The target is a phage tail assembly protein, or possibly one domain of it.

Target sequence: MVQVRVHETPSAVAESPVKSDQVRDASGRVITLRELDPVQESRLTVAVGPEMAINVMYMNMYAFPAAAVADIDGEEYPLPQNPKQIEGMLAILGKSGLKAISASLRARAKDEDDEATATAAKN

Starting binder sequence: SRALSLLKQFMRQARMLMRLLREKKKNKDDDDDDDDDDDIDYKAKNFFRNAPAILEMIIRELEEEQ

The two are predicted to dock like this:
Amino acid sequence: MVQVRVHETPSAVAESPVKSDQVRDASGRVITLRELDPVQESRLTVAVGPEMAINVMYMNMYAFPAAAVADIDGEEYPLPQNPKQIEGMLAILGKSGLKAISASLRARAKDEDDEATATAAKN
Amino acid sequence: SRALSLLKQFMRQARMLMRLLREKKKNKDDDDDDDDDDDIDYKAKNFFRNAPAILEMIIRELEEEQ
């Protein structure tokens, strides 16, 4: 039997595997991420307002991670519609939740770039 | 005016991101922090993908001021 896998040497972390659209934060919560389509991204941009939407740090550190949360340990959350809802999600996530989500979003964006490059090379 | 201030902020962010992307290309052979390079690509992609919505809001603000 050949078993070559990423978690071949599991440590104290993995009680159960997470799905590809999920991350586990340092506190042990399983966070399910949603993929924002262009309409949802536009709505988020309008919801934060122009001062915040221009702020690259705010959008990437706070707004996008907060908007990406679909579910935390079975509790569903809608797309934030205003800065107060963004702040509420940030309070729920804390530092551990934000770190896990931010790392996952960055990795997903890189994978999308690699896929687009491969498609362009084929064409 | 608020519209002018917002436009200046937008241009400042856009110029900063373009400069950082250009410097990333120049430092390709530098074996230092590749993680920083990934972060700037992510930030720039998100900013420019959402730029039309940001500019629409700025244009609307400008029209209200006139």

Every structure and every binding effect described here is a computed prediction, not a laboratory measurement.

## Design 1: R49I

R49 sits on the binder's second helix, with a long, positively charged side chain. What happens when a greasy, uncharged isoleucine takes its place?

Result: R49I is predicted to be very harmful, so the starting binder remains the parent. In the parent, R49 packs against the target's E41 and forms a salt bridge with it. Isoleucine has no charge to offer that acid, which probably explains much of the loss. The variant's own placement on the target is too uncertain to say what I49 touches.

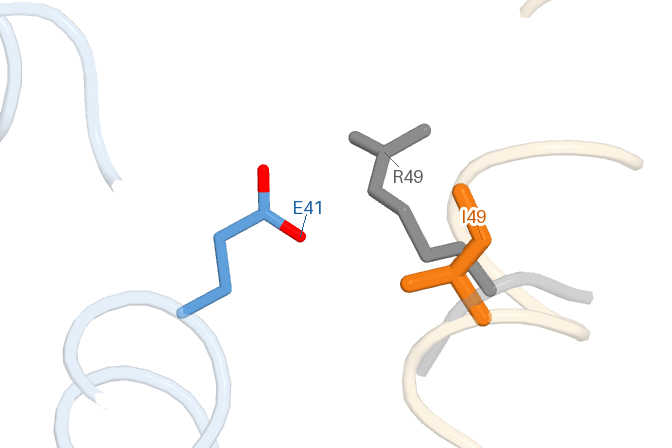
Close-up of R49I beside the target's E41, with the old side chain in gray, the new one in orange and the target in blue. In every panel, a dashed line is a polar contact in that particular model; the text follows the consensus of the predictions, so the two can differ.

## Design 2: L4A + K43M

Two mutations arrive together: L4 on the first helix shrinks to alanine, and K43 on the second swaps its charge for the flexible, uncharged side chain of methionine. Does the pair help?

Result: The pair is predicted to be helpful, and this design becomes the parent. Neither L4 nor A4 has a steady contact with the target. Position 43 packs on the target's V56 and N60 both before and after, so the list of neighbors doesn't explain the gain. One likely factor is that methionine suits the greasy V56 better than a charged lysine does, but L4A came along too, and the two effects are not separated.

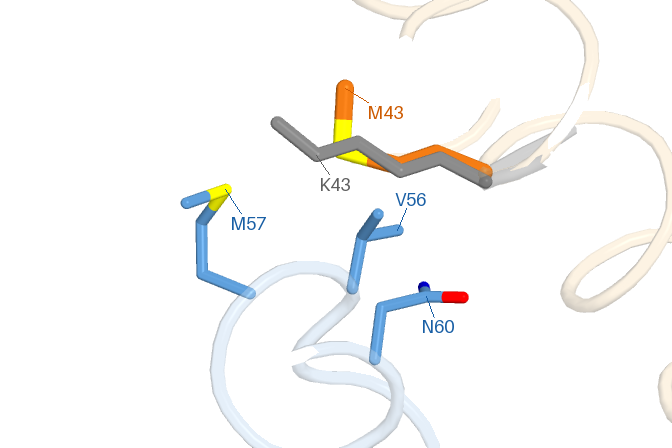
Close-up of K43M, with the target's V56, M57 and N60.

## Design 3: L6T + I54L

Now one greasy residue on each helix changes. L6 becomes the smaller, more polar threonine, while I54 becomes leucine, an equally greasy side chain with a different shape. Can the interface absorb both?

Result: Together they are predicted to be very harmful, and the parent stays. In the parent, L6 packs on the target's P50, E51 and I54, while the binder's own I54 packs on the target's A53 and I54. L6T probably weakens greasy packing, since threonine is smaller and more polar. How much I54L adds is unknown, and no reliable new contacts can be read from this model.

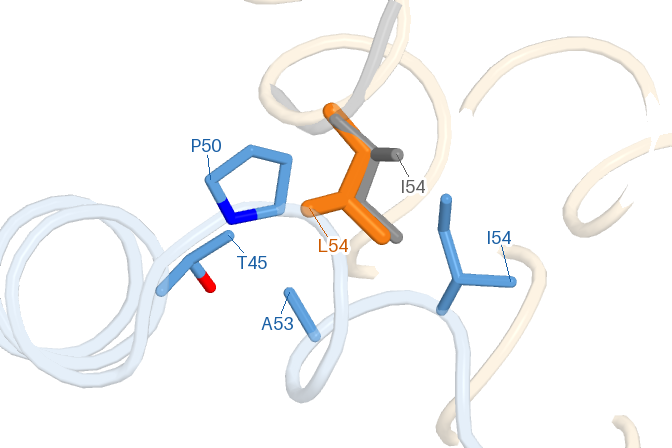
Close-up of I54L, laid onto the earlier design's pose, with the target's T45, P50, A53 and I54.

## Design 4: R2E + M43W + N50H

What if three positions change at once? R2 on the first helix reverses its charge, and on the second helix M43 grows into bulky tryptophan while N50 becomes histidine.

Result: This trio is predicted to be very harmful, leaving the parent in place. R2 holds a salt bridge with the target's E51, M43 packs on V56 and N60, and N50 hydrogen-bonds to T45. Putting an acid at position 2 would set negative against negative, a plausible part of the damage. The shares of the other two mutations remain open, because the variant has no dependable pose.

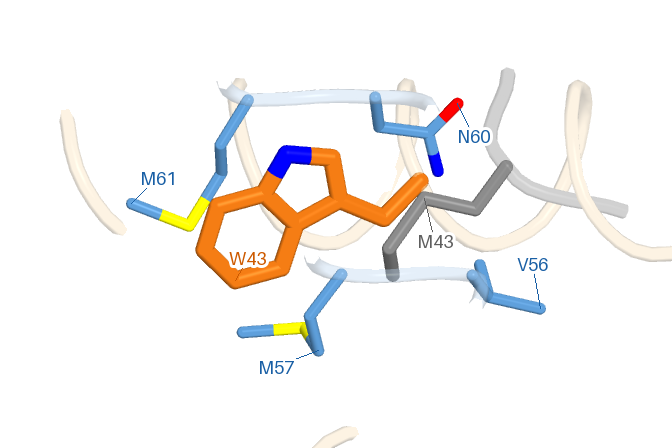
Close-up of M43W, with the target's V56, M57, N60 and M61.

## Design 5: D35E + D39I + N50M

Here D35 keeps its negative charge but gets longer, D39 gives its charge up for isoleucine, and N50 turns from polar to greasy. All three lie on the second helix. Is the altered surface still a good match?

Result: The prediction is again very harmful, and the parent is unchanged. D39 forms a salt bridge with the target's R106, and N50 hydrogen-bonds to T45; D35 has no steady contact. Losing the acid at position 39 is a likely contributor, since isoleucine cannot pair with a positive charge. Nothing here isolates it from N50M, though, and the new side chains cannot be placed with confidence.

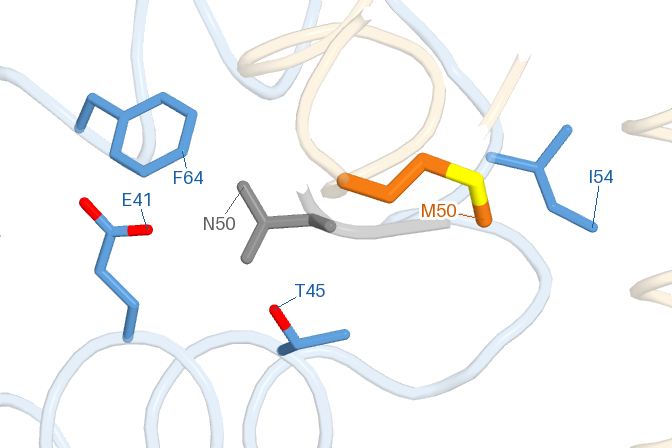
Close-up of N50M, laid onto the earlier design's pose, with the target's E41, T45, I54 and F64.

## Design 6: Q9M

Only one residue moves this time. Q9, on the first helix, is polar; methionine is similar in length but greasy. Which does the target prefer?

Result: Methionine is predicted to be helpful, and Q9M joins the parent. Q9 packs on the target's I54, while M9 packs on both I54 and E51. The binder's Q13 gives up its own contact with I54, so the change is not pure gain. A greasy side chain probably suits I54 better than a polar one.

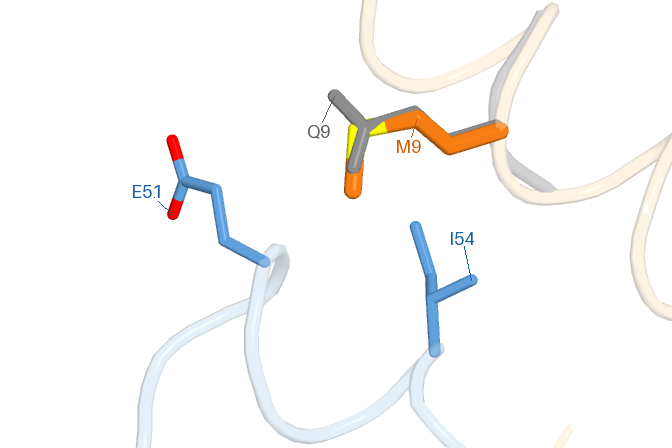
Close-up of Q9M, with the target's E51 and I54.

## Design 7: R2L + M9Y + D36V

Could the first helix use still more greasy or aromatic character? R2 becomes leucine and M9 becomes tyrosine, while on the second helix D36 becomes valine.

Result: The combination is predicted to be very harmful, so the parent holds. R2 pairs with the target's E51, M9 packs on E51 and I54, and D36 has no steady contact. Leucine cannot replace the charge at position 2, which may account for part of the loss. Whether tyrosine fits at position 9 cannot be judged from this mixture, whose pose is not trustworthy.

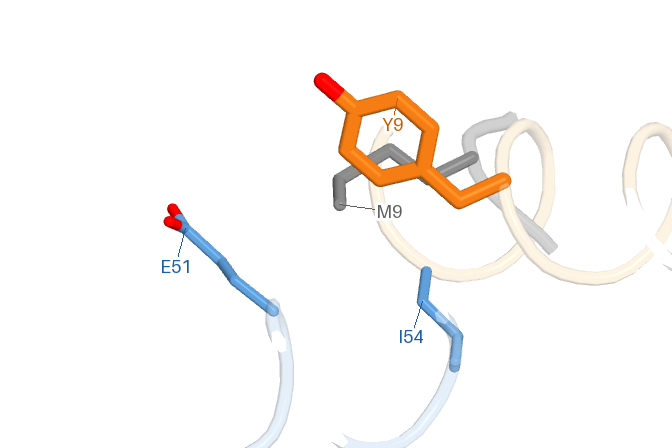
Close-up of M9Y, with the target's E51 and I54.

## Design 8: L6G

What is the side chain of L6 worth? Glycine removes it entirely, with no other mutation to confuse the answer.

Result: L6G is predicted to be very harmful, and the parent is kept. L6 packs on the target's P50, E51 and I54. Glycine has no side chain with which to replace that packing, the probable reason for the drop, although glycine can also loosen a helix. The model does not settle on a binding pose for the variant.

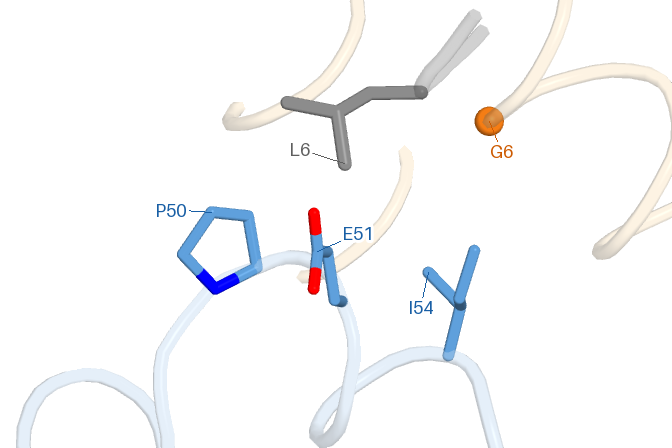
Close-up of L6G, with the target's P50, E51 and I54.

## Design 9: D36R + N50Q

On the second helix, D36 switches from negative to positive, and N50 becomes glutamine, which has the same polar group on a longer chain. Is that extra reach useful?

Result: The pair is predicted to be harmful, and the parent stays. N50 hydrogen-bonds to the target's E41 in this parent; Q50 instead hydrogen-bonds to T45 and packs on F64. The binder's Q13 also gains packing on I54. Position 36 has no steady contact in either version. These contacts do not explain the loss, and neither mutation can be blamed alone.

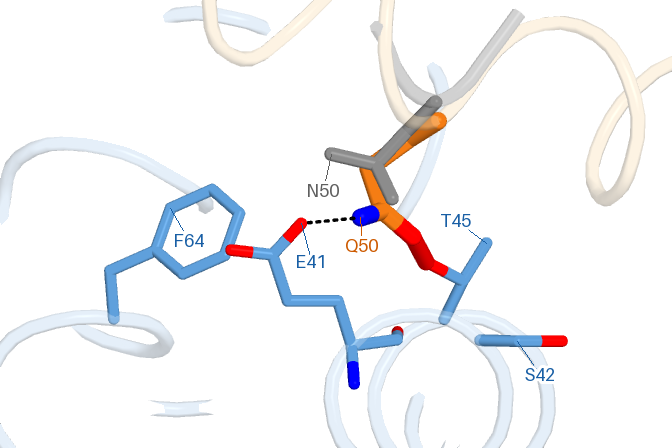
Close-up of N50Q, with the target's E41, S42, T45 and F64.

## Design 10: D41A + N50L + A53V

Three second-helix positions become less polar or larger: D41 loses its charge, N50 becomes greasy leucine, and A53 grows into valine. Does the target welcome this?

Result: It does, by prediction: the trio is helpful and becomes the parent. N50's hydrogen bond to the target's E41 disappears, while L50 packs on F64. Position 53 extends its packing from T45 to S42 as well, and M43 picks up M57. On the other side of the ledger, L6 loses I54, and Y42 loses N60 and L105. Leucine against the aromatic F64 is a plausible source of benefit, but the three mutations are not separated, and D41 has no steady contact before or after.

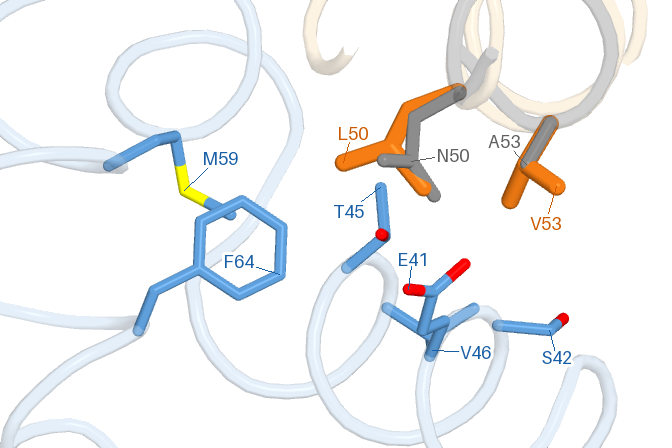
Close-up of N50L and A53V, with the target's E41, S42, T45, V46, M59 and F64.

## Design 11: L6R + F10Q + Q13Y

Along the first helix, greasy L6 becomes charged arginine, aromatic F10 becomes polar glutamine, and polar Q13 becomes aromatic tyrosine. Can the helix tolerate this exchange of characters?

Result: The set is predicted to be very harmful, and the parent remains. L6 packs on the target's P50 and E51, F10 packs on I54, and Q13 both packs on V56 and hydrogen-bonds to its backbone. Replacing two greasy side chains with polar or charged ones likely costs packing. The individual shares are unknown, and the new contacts cannot be trusted.

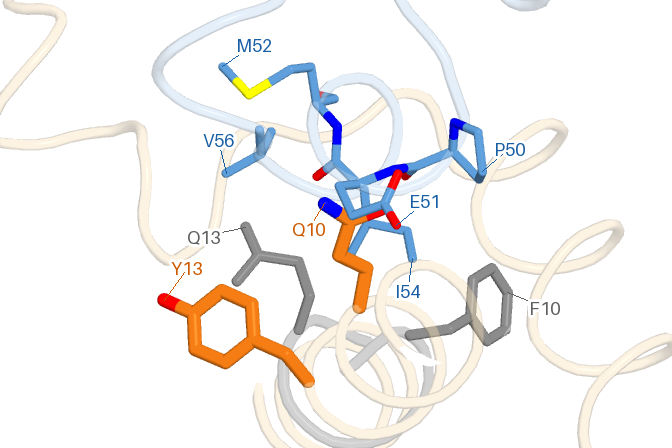
Close-up of Q13Y and F10Q, laid onto the earlier design's pose, with the target's P50, E51, M52, I54 and V56.

## Design 12: Q13K + K24A + D33S

Q13 gains a positive charge as lysine, while K24 and D33 each lose a charge. Q13 and K24 belong to the first helix, D33 to the second. Where does the balance fall?

Result: On the harmful side, by prediction, so the parent stands. Q13's hydrogen bond to the backbone of the target's V56 is gone; K13 packs on V56 and I54. M9 loses E51 and I54, and M43 loses M57. There are gains too: D38 forms a salt bridge with K110, Y42 packs on N60, and R49 packs on E41. The lost hydrogen bond may matter, but K24A and D33S, neither at a position with steady target contact, are not ruled out.

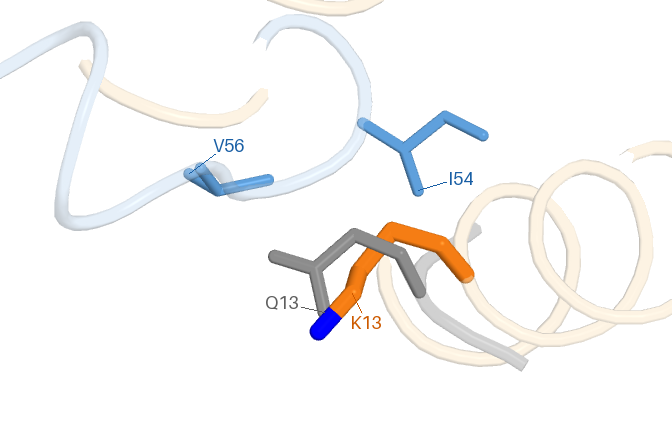
Close-up of Q13K, with the target's I54 and V56.

## Design 13: D35E + R60E

Both mutations are on the second helix. D35 lengthens without changing charge, while R60 flips from positive to negative. Does either matter to the target?

Result: As a pair they are predicted to be harmless, with no improvement to carry forward. Position 35 makes only a marginal contact with the target's R106 in both versions, and position 60 has no steady contact. R49 gains packing on E41, without a clear benefit. Keeping the same charge near R106 probably helps D35E pass quietly.

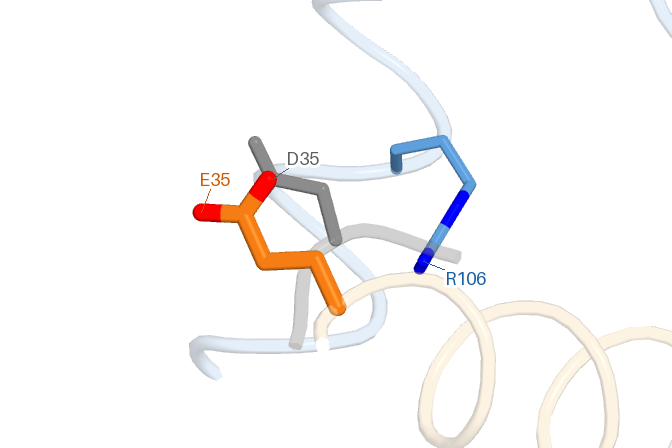
Close-up of D35E, with the target's R106.

## Design 14: Q13K

What does lysine do at position 13 when nothing else changes?

Result: Q13K alone is predicted to be harmful, and the parent is retained. The side chain gives up its hydrogen bond to the backbone of the target's V56, though it packs on V56 and I54. Elsewhere, M9 loses E51 and I54, and F47 loses I54, while Y42 gains N60 and R49 gains packing on E41. A charged lysine beside two greasy residues is probably a poorer match than neutral glutamine.

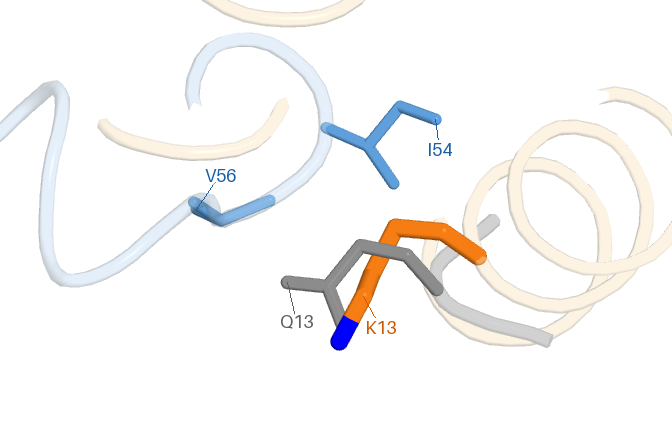
Close-up of Q13K as a single mutation, with the target's I54 and V56.

## Design 15: Q13K + D38E + D39I

Lysine at position 13 now comes with two second-helix mutations: D38E keeps its acid, and D39I gives one up. Can the company change the picture?

Result: The set is predicted to be harmful, and the parent does not change. K13 packs on the target's V56 without the former hydrogen bond. E38 packs on K110, where D38 had only marginal contact with R106 and K110. I39 still packs on R106 but loses the salt bridge, a likely cost because isoleucine is uncharged. Y42 gains L105, while M9 loses E51 and F47 loses I54. The separate contributions of D38E and D39I stay unresolved.

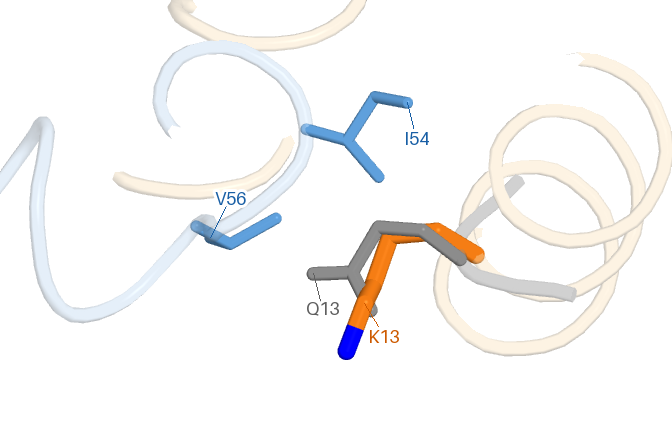
Close-up of Q13K in the design that also carries D38E and D39I, with the target's I54 and V56.

## Design 16: E56R

E56 lies on the second helix and carries a negative charge. What if that charge is reversed?

Result: E56R is predicted to be harmless, making no real difference, so the parent is kept. Neither E56 nor R56 has a steady contact with the target. That distance from the interface is the likely reason the swap passes almost unnoticed.

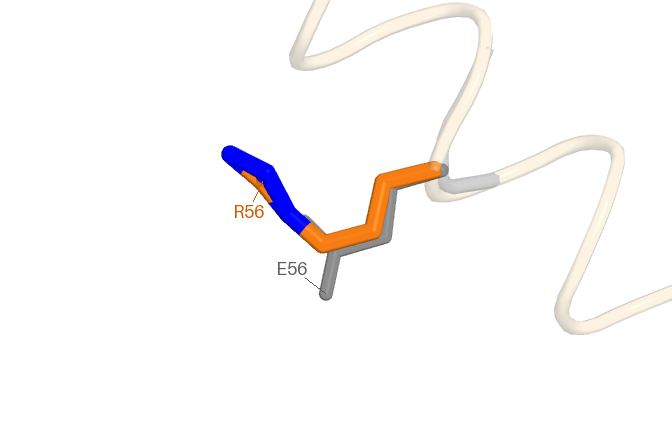
Close-up of E56R, where no target residue is close enough to be drawn.

## What this target wants from a binder

The overall best is design 10, which carries L4A, K43M, Q9M, D41A, N50L and A53V. It is predicted to be a far better binder than the start.

Final binder sequence: SRAASLLKMFMRQARMLMRLLREKKKNKDDDDDDDDDDDIAYMAKNFFRLAPVILEMIIRELEEEQ

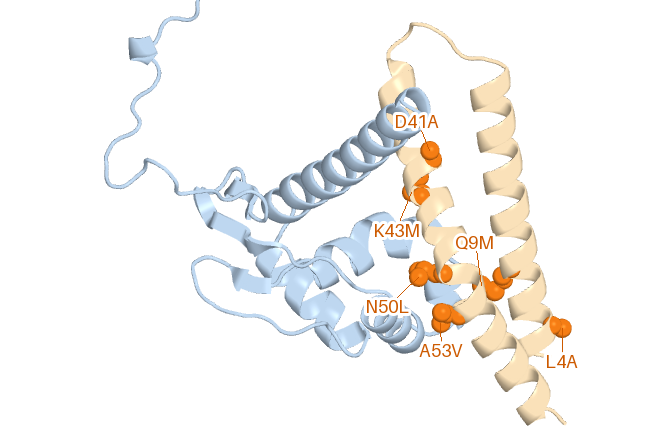
The whole final complex, with the target in pale blue, the binder in pale orange, and the side chains that differ from the start shown as orange spheres.

The predictions favor a first helix with a greasy face turned toward the target's P50, E51, I54 and V56. L6 is the clearest anchor: removing its side chain alone is very harmful, and both designs that make it polar or charged also fail badly, though in company. Position 9 prefers methionine to glutamine. F10 packs on I54 and is best left greasy, although its replacement was never tried alone. Position 13 favors neutral, polar glutamine over lysine, while tyrosine there remains unresolved.

Charge matters at the edges. R49 should stay positive opposite the target's E41, as the single mutation shows. R2 facing E51 and D39 facing R106 also look worth keeping: every design that removes either charge does worse, but always with other mutations present. K45 forms a salt bridge with D113 in the final model and was never varied, so keeping it is a cautious choice, not a tested one.

On the second helix, methionine at 43, leucine at 50 and valine at 53 all belong to the favored design, near V56, M57 and N60, near F64, and near S42 and T45 respectively. Their individual worth is unproven. Position 50 is especially open: histidine, methionine and glutamine appear only in losing combinations, so greasiness alone cannot be called the rule there.

What should be avoided? Chiefly, stripping the greasy side chain from L6, the charge from R49, or the neutral character from Q13. Positions away from the target, such as 56, appear more forgiving, but lack of contact is no guarantee that every mutation there is safe.